Antibody mutations against Arabidopsis GNAT10

The target is chloroplastic GCN5-related N-acetyltransferase 10 (GNAT10) from Arabidopsis thaliana.

Target sequence: CASTESLTSLTQNNAAEIELKYLVSQHGWDVRRLNRDDEDEIRRVSLVQAEAFHIPLALFDDFFFMFFQAEVLSALLYKLKNSPPDRYACLVAEQTSETETLSSSSVVGVVDVTAQTESSVLRYFPGVEEYLYVSGLAVSKSQRRKKMASTLLKACDVLCYLWGFKLLALRAYEDDAAARNLYSNAGYSVVETDPLWTSTWIGRKRRVLMSKRFS

Starting antibody Fv: VH: EVQLVESGGGLVQPGGSLRLSCAASGFTFSDYYIHWVRQAPGKGLEWVAYISPDSGYTYYADSVKGRFTISADTSKNTAYLQMNSLRAEDTAVYYCAREWDQPEAFDIWGQGTLVTVSS VL: DIQMTQSPSSLSASVGDRVTITCRASLTISTWLNWYQQKPGKAPKLLIYAASSLQSGVPSRFSGSRSGTDFTLTISSLQPEDFATYYCQQSYDTPYTFGQGTKVEIK

Structure prediction before any mutation:
Amino acid sequence: CASTESLTSLTQNNAAEIELKYLVSQHGWDVRRLNRDDEDEIRRVSLVQAEAFHIPLALFDDFFFMFFQAEVLSALLYKLKNSPPDRYACLVAEQTSETETLSSSSVVGVVDVTAQTESSVLRYFPGVEEYLYVSGLAVSKSQRRKKMASTLLKACDVLCYLWGFKLLALRAYEDDAAARNLYSNAGYSVVETDPLWTSTWIGRKRRVLMSKRFS
Amino acid sequence: EVQLVESGGGLVQPGGSLRLSCAASGFTFSDYYIHWVRQAPGKGLEWVAYISPDSGYTYYADSVKGRFTISADTSKNTAYLQMNSLRAEDTAVYYCAREWDQPEAFDIWGQGTLVTVSS
Amino acid sequence: DIQMTQSPSSLSASVGDRVTITCRASLTISTWLNWYQQKPGKAPKLLIYAASSLQSGVPSRFSGSRSGTDFTLTISSLQPEDFATYYCQQSYDTPYTFGQGTKVEIK
């Protein structure tokens, strides 16, 4: 009941700028769209993403991490500048506060949602012309196991409904049991596994395409 | 080895108070949500409240709001349910349950403790 | 609040029978639905989470499925240890809510 009313309120309050209304508020987490006018928040988001996906090196890791974070930040800025607001969103999670004060330092989880039309996905879904692709799900290491990831995924469901899409899709590495379990628990099902012969390239890991359909 | 043990149940008069404890062992207490779920004699399950021990966030069922308070002491790996202004309809076996971030389900339950509210 | 309507309230079955229990949500809950088994005098035990995923240690004769807001728990071949009460529970939004239960009895 409350979720439906919250969704309606969110859509009606959107004027012309990123609205900081919460898509999901559960388990002590508030999930909203990234405020594209808040430079500190954008940098904090890039740090959360970089920390989650950085592959540490034995030597000079701090140096390489700075370059990796710069690339993550650049990619985020590009998407924010060049994507329509109803076809791309960076969703951010922060702790619920009695005071409605926004702070870029409070963001501890992120996920990207992008409208796509890739044939590698659509060939499995006759009658579907586009879908929402979920990527870049990252939570601060200090905040894991506190429902943040699942809350971010529920926010993806909300956005899918609000934007009128019928299909969510994502990819996870086949050997990443934790990620696959997270998505399976959120209702995503395996659609396709990369063929075994694609793993003959040294260092290349097989991925699974997973989807969640709304009827 | 993972377990939850409830204690503190008993007989209490209407309007009285009682404090239930849920002692956790075998897992990192602050990584999970702790719930109270109750079951009146011969009836189904009713969710009561939960707490995030890490953030302190709580949520209550409408039937107990203002009367029950859930809390946690992470140094003792224990959650508490303070029940005030008890009514006959609060008579139930009270279970504590662990909700794992994944799979968002109650994967470990305690054995339950009986609370009887009668004059 | 999201109401979960479970049916039937009870059923009688023989060992080896296929048993189906249904649960309907009052509004969409996507796949955020769990199934529990409870034997007399015992705490509930998680069987199925996320509508269709089998909890570790649960026999493969148990399965779950979803069609819209209708959810189904199926026991493919009932065993003596399966006589119990079964509950569905939504984990989509607080307050979390349970179905009223389905008691499976020996015929």
């Amino acid at each position: 009941c409350a979720s439906t009313e919250s969704l309606t309120s969110l859509t009606q309050n959107n004027a012309a700028e990123i609205e900081l209304k919460y898509l999901v508020s559960q388990h002590g987490w508030d999930v909203r769209r990234l405020n594209r006018d808040d430079e500190d928040e954008i940098r904090r988001v890039s740090l959360v993403q970089a920390e989650a996906f950085h592959i540490p090196l034995a030597l000079f890791d701090d140096f390489f991490f700075m370059f990796f974070q710069a690339e993550v930040l650049s990619a985020l800025l590009y998407k924010l500048k060049n994507s329509p607001p109803d076809r791309y969103a960076c969703l951010v999670a922060e702790q619920t506060s009695e005071t409605e004060t926004l702070s870029s330092s409070s963001v501890v989880g992120v996920v990207d949602v992008t409208a796509q039309t890739e044939s590698s996905v659509l060939r499995y879904f006759p009658g579907v012309e586009e879908y929402l692709y979920v990527s870049g799900l990252a939570v601060s290491k200090s905040q894991r196991r506190k429902k943040m990831a699942s809350t971010l995924l529920k926010a993806c469901d909300v956005l899918c409904y609000l934007w009128g899409f019928k299909l969510l899709a994502l990819r996870a590495y086949e050997d990443d049991a934790a990620a696959r379990n997270l998505y399976s628990n959120a209702g995503y099902s395996v659609v396709e596994t990369d063929p075994l012969w694609t793993s003959t390239w040294i260092g290349r890991k097989r991925r699974v395409l997973m989807s969640k359909r709304f009827s | 080895e993972v377990q939850l043990v409830e204690s503190g149940g008993g007989l209490v008069q209407p309007g009285g108070s009682l404090r239930l404890s849920c002692a956790a062992s075998g897992f990192t207490f602050s990584d999970y949500y702790i719930h109270w779920v109750r079951q009146a004699p011969g009836k189904g399950l009713e969710w009561v409240a939960y707490i995030s021990p890490d953030s302190g966030y709580t949520y209550y069922a409408d039937s107990v709001k203002g009367r029950f308070t859930i809390s946690a002491d992470t140094s003792k790996n224990t959650a508490y349910l303070q029940m005030n202004s008890l009514r006959a309809e609060d008579t139930a076996v009270y279970y504590c349950a662990r909700e794992w971030d994944q799979p968002e389900a109650f994967d470990i339950w305690g054995q339950g403790t009986l609370v009887t509210v009668s004059s | 609040d999201i109401q979960m309507t479970q049916s039937p309230s009870s059923l009688s079955a023989s060992v080896g029978d296929r048993v189906t229990i249904t649960c309907r949500a009052s509004l969409t809950i996507s796949t955020w639905l769990n199934w529990y088994q409870q034997k007399p005098g015992k705490a509930p035990k998680l069987l199925i989470y996320a509508a269709s995923s089998l909890q570790s240690g649960v026999p493969s004769r148990f399965s779950g499925s979803r069609s819209g807001t209708d959810f189904t728990l199926t026991i493919s071949s009932l065993q003596p240890e399966d006589f119990a009460t079964y509950y569905c529970q939504q984990s989509y939004d607080t307050p979390y809510t349970f179905g009223q239960g389905t008691k499976v009895e020996i015929k």

All structures and effects described here are a model's predictions, untested by experiment.

Q: The first round tries L:L27M in CDR-L1 (H: and L: mark the heavy and light chains, target residues have no prefix, and each chain is numbered sequentially). The starting antibody cannot be placed reliably on GNAT10, so the leucine has no assignable contacts. What does methionine do?

A: It is predicted to be tolerated, with no real gain. Exchanging one hydrophobic side chain for another leaves the placement uncertain, and the start remains the parent sequence, the best design so far.

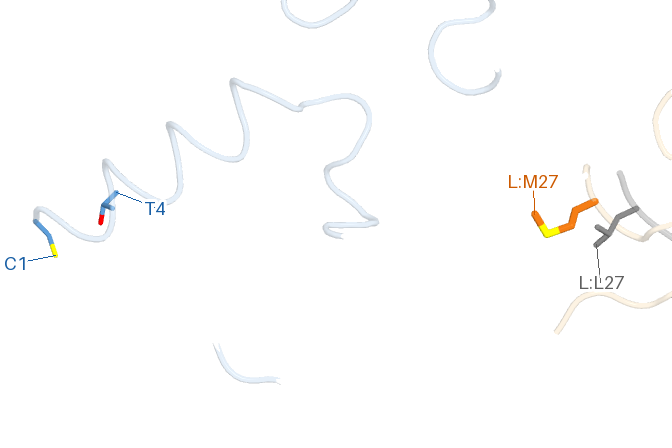
L:L27M with target C1 and T4, showing the old side chain in gray, the new one in orange and target residues in blue. Only one of the repeated predictions is pictured each time, with dashes for its possible hydrogen bonds; some don't hold up in repeat predictions, and the text doesn't count them.

Q: What if the same leucine becomes a polar glutamine, L:L27Q?

A: The antibody is far more likely to bind, by the model, and this becomes the parent sequence. L:Q27 makes no lasting contact with the target, so contacts do not explain the gain. Since methionine does not help, a polar residue may suit the loop itself better.

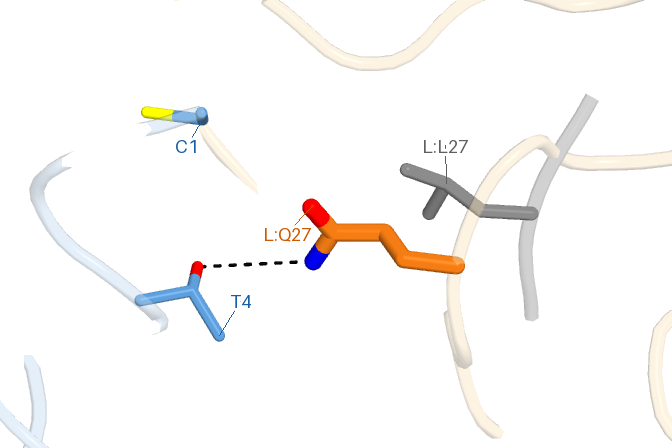
L:L27Q with target C1 and T4.

Q: L:T31 in CDR-L1 rests against K212 and hydrogen bonds to both that lysine and the backbone of A186. How does L:T31D fare?

A: The modelled interface deteriorates sharply, leaving no dependable binding position, and the mutation is dropped. Aspartate might seem a good partner for lysine, but it cannot donate a hydrogen bond as threonine's hydroxyl can, which probably costs the link to A186.

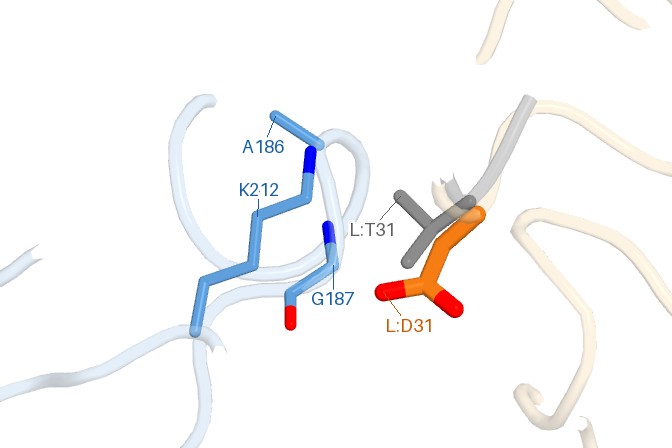
L:T31D with target A186, G187 and K212.

Q: In CDR-H3, H:D101 lies against R145, hydrogen bonds to the backbones of R145 and K147, and also bonds to K147 through its own backbone. What follows from H:D101K?

A: It is predicted to be severely damaging, so aspartate stays. The model can no longer settle on a placement. Lysine likely gives up the side-chain bonds to the target backbone while bringing positive charge to an already basic loop.

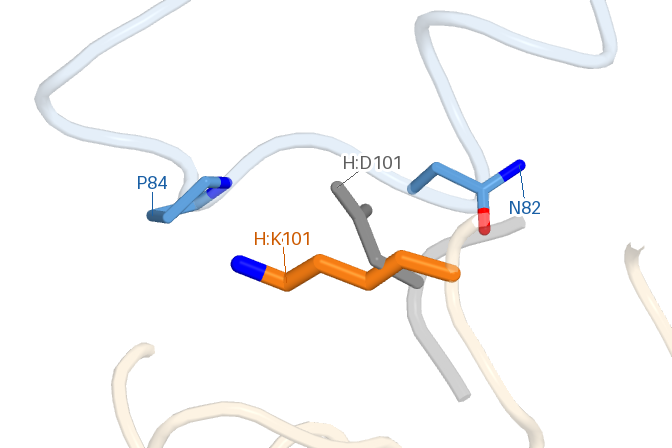
H:D101K with target N82 and P84, the old binder laid onto the new pose.

Q: L:S30 in CDR-L1 hydrogen bonds to D157 and K212 and sits against D157 and F214. What happens when L:S30A removes its hydroxyl?

A: By the model, binding becomes much less likely, and serine is kept. With no trustworthy placement there are no new contacts to read, but so small a change suggests that the hydroxyl's bonds matter a great deal.

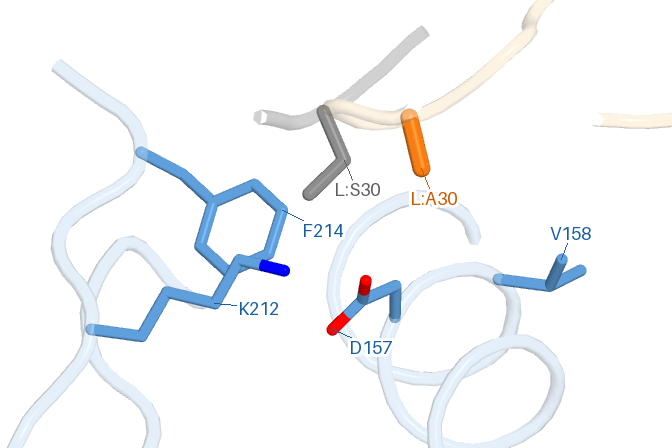
L:S30A with target D157, V158, K212 and F214.

Q: L:A50 in CDR-L2 only grazes S184, N185 and G187. What does a larger side chain, L:A50Y, do here?

A: The modelled interaction gets far weaker and loses its defined orientation, so alanine remains. There may simply be no room for a ring so close to the target surface.

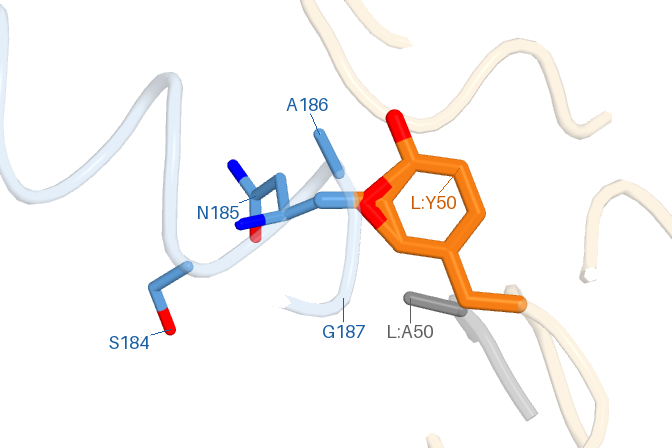
L:A50Y with target S184, N185, A186 and G187.

Q: L:Y92 in CDR-L3 uses its backbone to hydrogen bond to Q26 and K154. What is the effect of L:Y92W?

A: The modelled interface improves greatly, and the mutation joins the parent sequence. Tryptophan keeps the backbone bonds and also lies against K154, D157 and V158. Its broader ring probably covers a part of this helix that tyrosine leaves open.

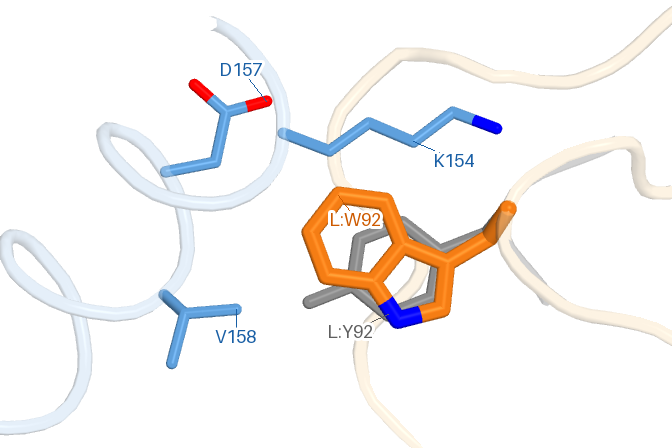
L:Y92W with target K154, D157 and V158.

Q: This round pairs H:Y33D in CDR-H1 with H:Q102F in CDR-H3. The tyrosine leans on K147 and the glutamine on S150. How does the pair do?

A: It is predicted to be tolerated but no better, and is not carried forward. H:D33 forms salt bridges with K146 and K147, while H:F102 touches S150, L182, N185 and A186. The backbone from H:S30 to H:Y32 gains hydrogen bonds to K146, but L:W32 loses its bond to D157. Gains and losses may cancel, though neither mutation can be judged alone.

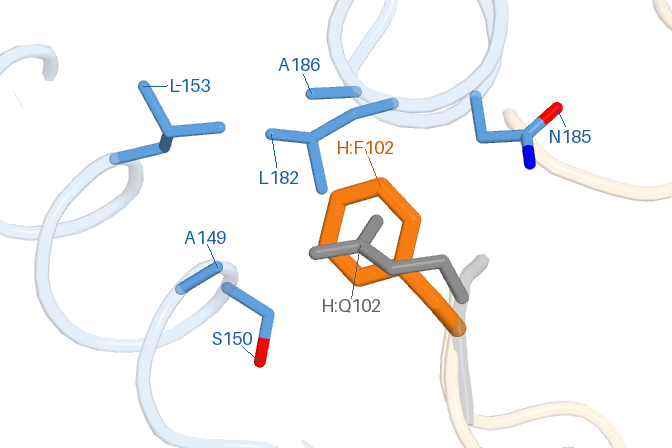
H:Q102F with target A149, S150, L153, L182, N185 and A186.

Q: H:E104 in CDR-H3 makes a salt bridge with K154 and hydrogen bonds to H27 and S150. What comes of H:E104R?

A: The model makes this variant far less likely to bind and finds no convincing placement for it. Glutamate stays. Arginine presumably turns the attraction to K154 into repulsion, and needs more space as well.

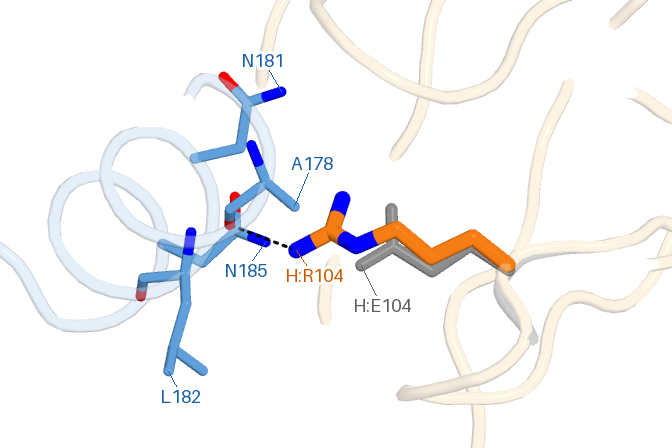
H:E104R with target A178, N181, L182 and N185, the old binder laid onto the new pose.

Q: H:Y50 in CDR-H2 sits against H27 and hydrogen bonds to it. How does the smaller residue in H:Y50T compare?

A: The modelled interaction is about as strong as before, and the parent sequence is unchanged. Threonine has no persistent target contact, L:S30 no longer rests on D157, and L:W92 loses its backbone bond to K154. New contacts may compensate: R144 gains a hydrogen bond with H:S30 and a salt bridge with H:D31, and H:D54 meets K146.

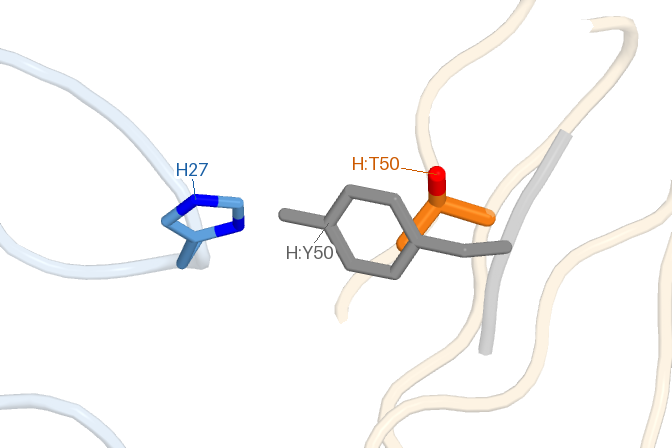
H:Y50T with target H27.

Q: In the current parent sequence, H:D101 just brushes K146 and K147, while H:E104 bonds to H27, S150 and K154. What do H:D101Y and H:E104T do together?

A: The modelled interface deteriorates badly, and both are discarded. H:Y101 lies against K146, K147 and L182 and makes a backbone bond to S150, but H:T104 hardly reaches the glutamate's partners. The antibody shifts, gaining hydrogen bonds to K147 but losing the H:E99 salt bridge to it, along with the bonds from H:Y50 to H27 and L:T31 to A186. Removing two acids beside a lysine-rich surface is a plausible cause, though the blame cannot be divided.

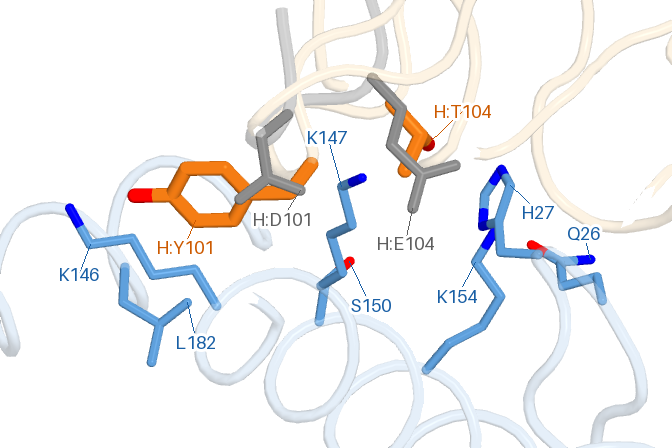
H:D101Y and H:E104T with target Q26, H27, K146, K147, S150, K154 and L182.

Q: H:S52 in CDR-H2 has no regular partner on the target, and H:Q102 touches S150. What about H:S52D combined with H:Q102M?

A: The pair is predicted to be advantageous, and both enter the parent sequence. H:D52 meets K146 in a salt bridge. H:M102 nestles among A149, S150, L182, N185 and A186, with a backbone hydrogen bond to N185. K146 also picks up contacts with H:S30 and H:Y33, and H:Y57 bonds to the backbone of G28. Charge pairing, fuller packing between the helices, or both could be responsible.

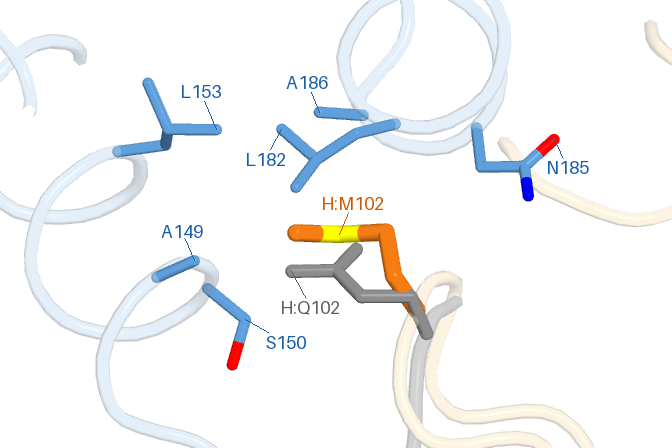
H:Q102M with target A149, S150, L153, L182, N185 and A186.

Q: Besides that bond to G28, H:Y57 in CDR-H2 lies across H27 and G28. What does H:Y57D change?

A: The modelled interface holds about level, and the parent sequence keeps tyrosine. Aspartate still touches H27 but not G28. Hydrogen bonds from H:Y50, H:M102 and the L:S30 backbone are lost, perhaps offset by new packing of H:Y33 against H27 and L:S30 against F214.

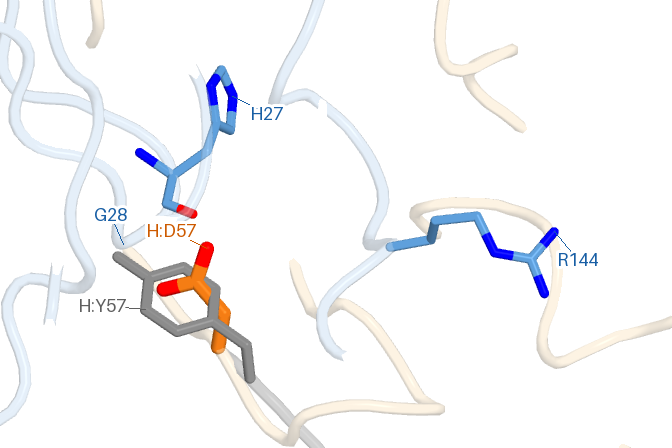
H:Y57D with target H27, G28 and R144.

Q: L:S30 now hydrogen bonds to D157 and K212, rests against D157 and Y161, and makes a backbone bond to Y161. How does L:S30M fare?

A: The modelled interaction gets weaker, so serine stays. Methionine contacts D157, Y161 and F214 but makes none of those hydrogen bonds. L:T31 and L:R66 gain contact with F214, while L:T28 loses Y161 and H:M102 loses L182 and its bond to N185. As with alanine, the missing hydroxyl is the likely problem, here perhaps softened by extra packing.

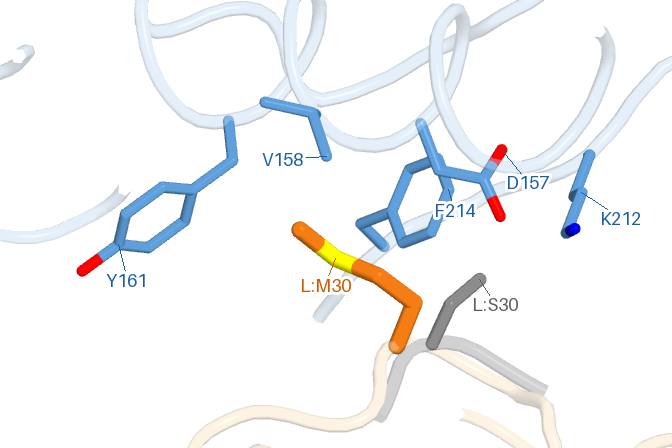
L:S30M with target D157, V158, Y161, K212 and F214.

The best design overall carries L:L27Q, L:Y92W, H:S52D and H:Q102M. It has a confidently predicted interface and is far more likely to bind than the start, by the model.

Its sequence: VH: EVQLVESGGGLVQPGGSLRLSCAASGFTFSDYYIHWVRQAPGKGLEWVAYIDPDSGYTYYADSVKGRFTISADTSKNTAYLQMNSLRAEDTAVYYCAREWDMPEAFDIWGQGTLVTVSS VL: DIQMTQSPSSLSASVGDRVTITCRASQTISTWLNWYQQKPGKAPKLLIYAASSLQSGVPSRFSGSRSGTDFTLTISSLQPEDFATYYCQQSWDTPYTFGQGTKVEIK

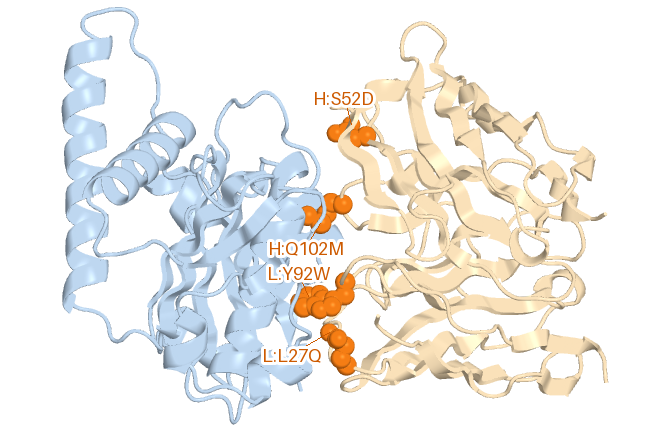
The whole final complex, with the target in pale blue, the binder in pale orange and side chains that differ from the start as orange spheres.

Against GNAT10, the predictions favor acidic side chains facing K146, K147 and K154, supplied here by H:D52, H:E99, H:D101 and H:E104. They favor small hydroxyl residues at L:S30 and L:T31 to hydrogen bond with D157, K212 and the A186 backbone, and a broad aromatic ring at L:W92 against K154, D157 and V158. Glutamine is preferred at L:Q27 despite its lack of stable contacts. Hydrophobic H:M102 fits between A149 and L182, although its predicted benefit appears only together with H:D52.

The tyrosines H:Y50 and H:Y57 each look replaceable. The changes to avoid, by the model, are positive charge at H:D101 or H:E104, removal of both those acids, loss of the hydroxyl at L:S30 or L:T31, and a bulky ring at L:A50.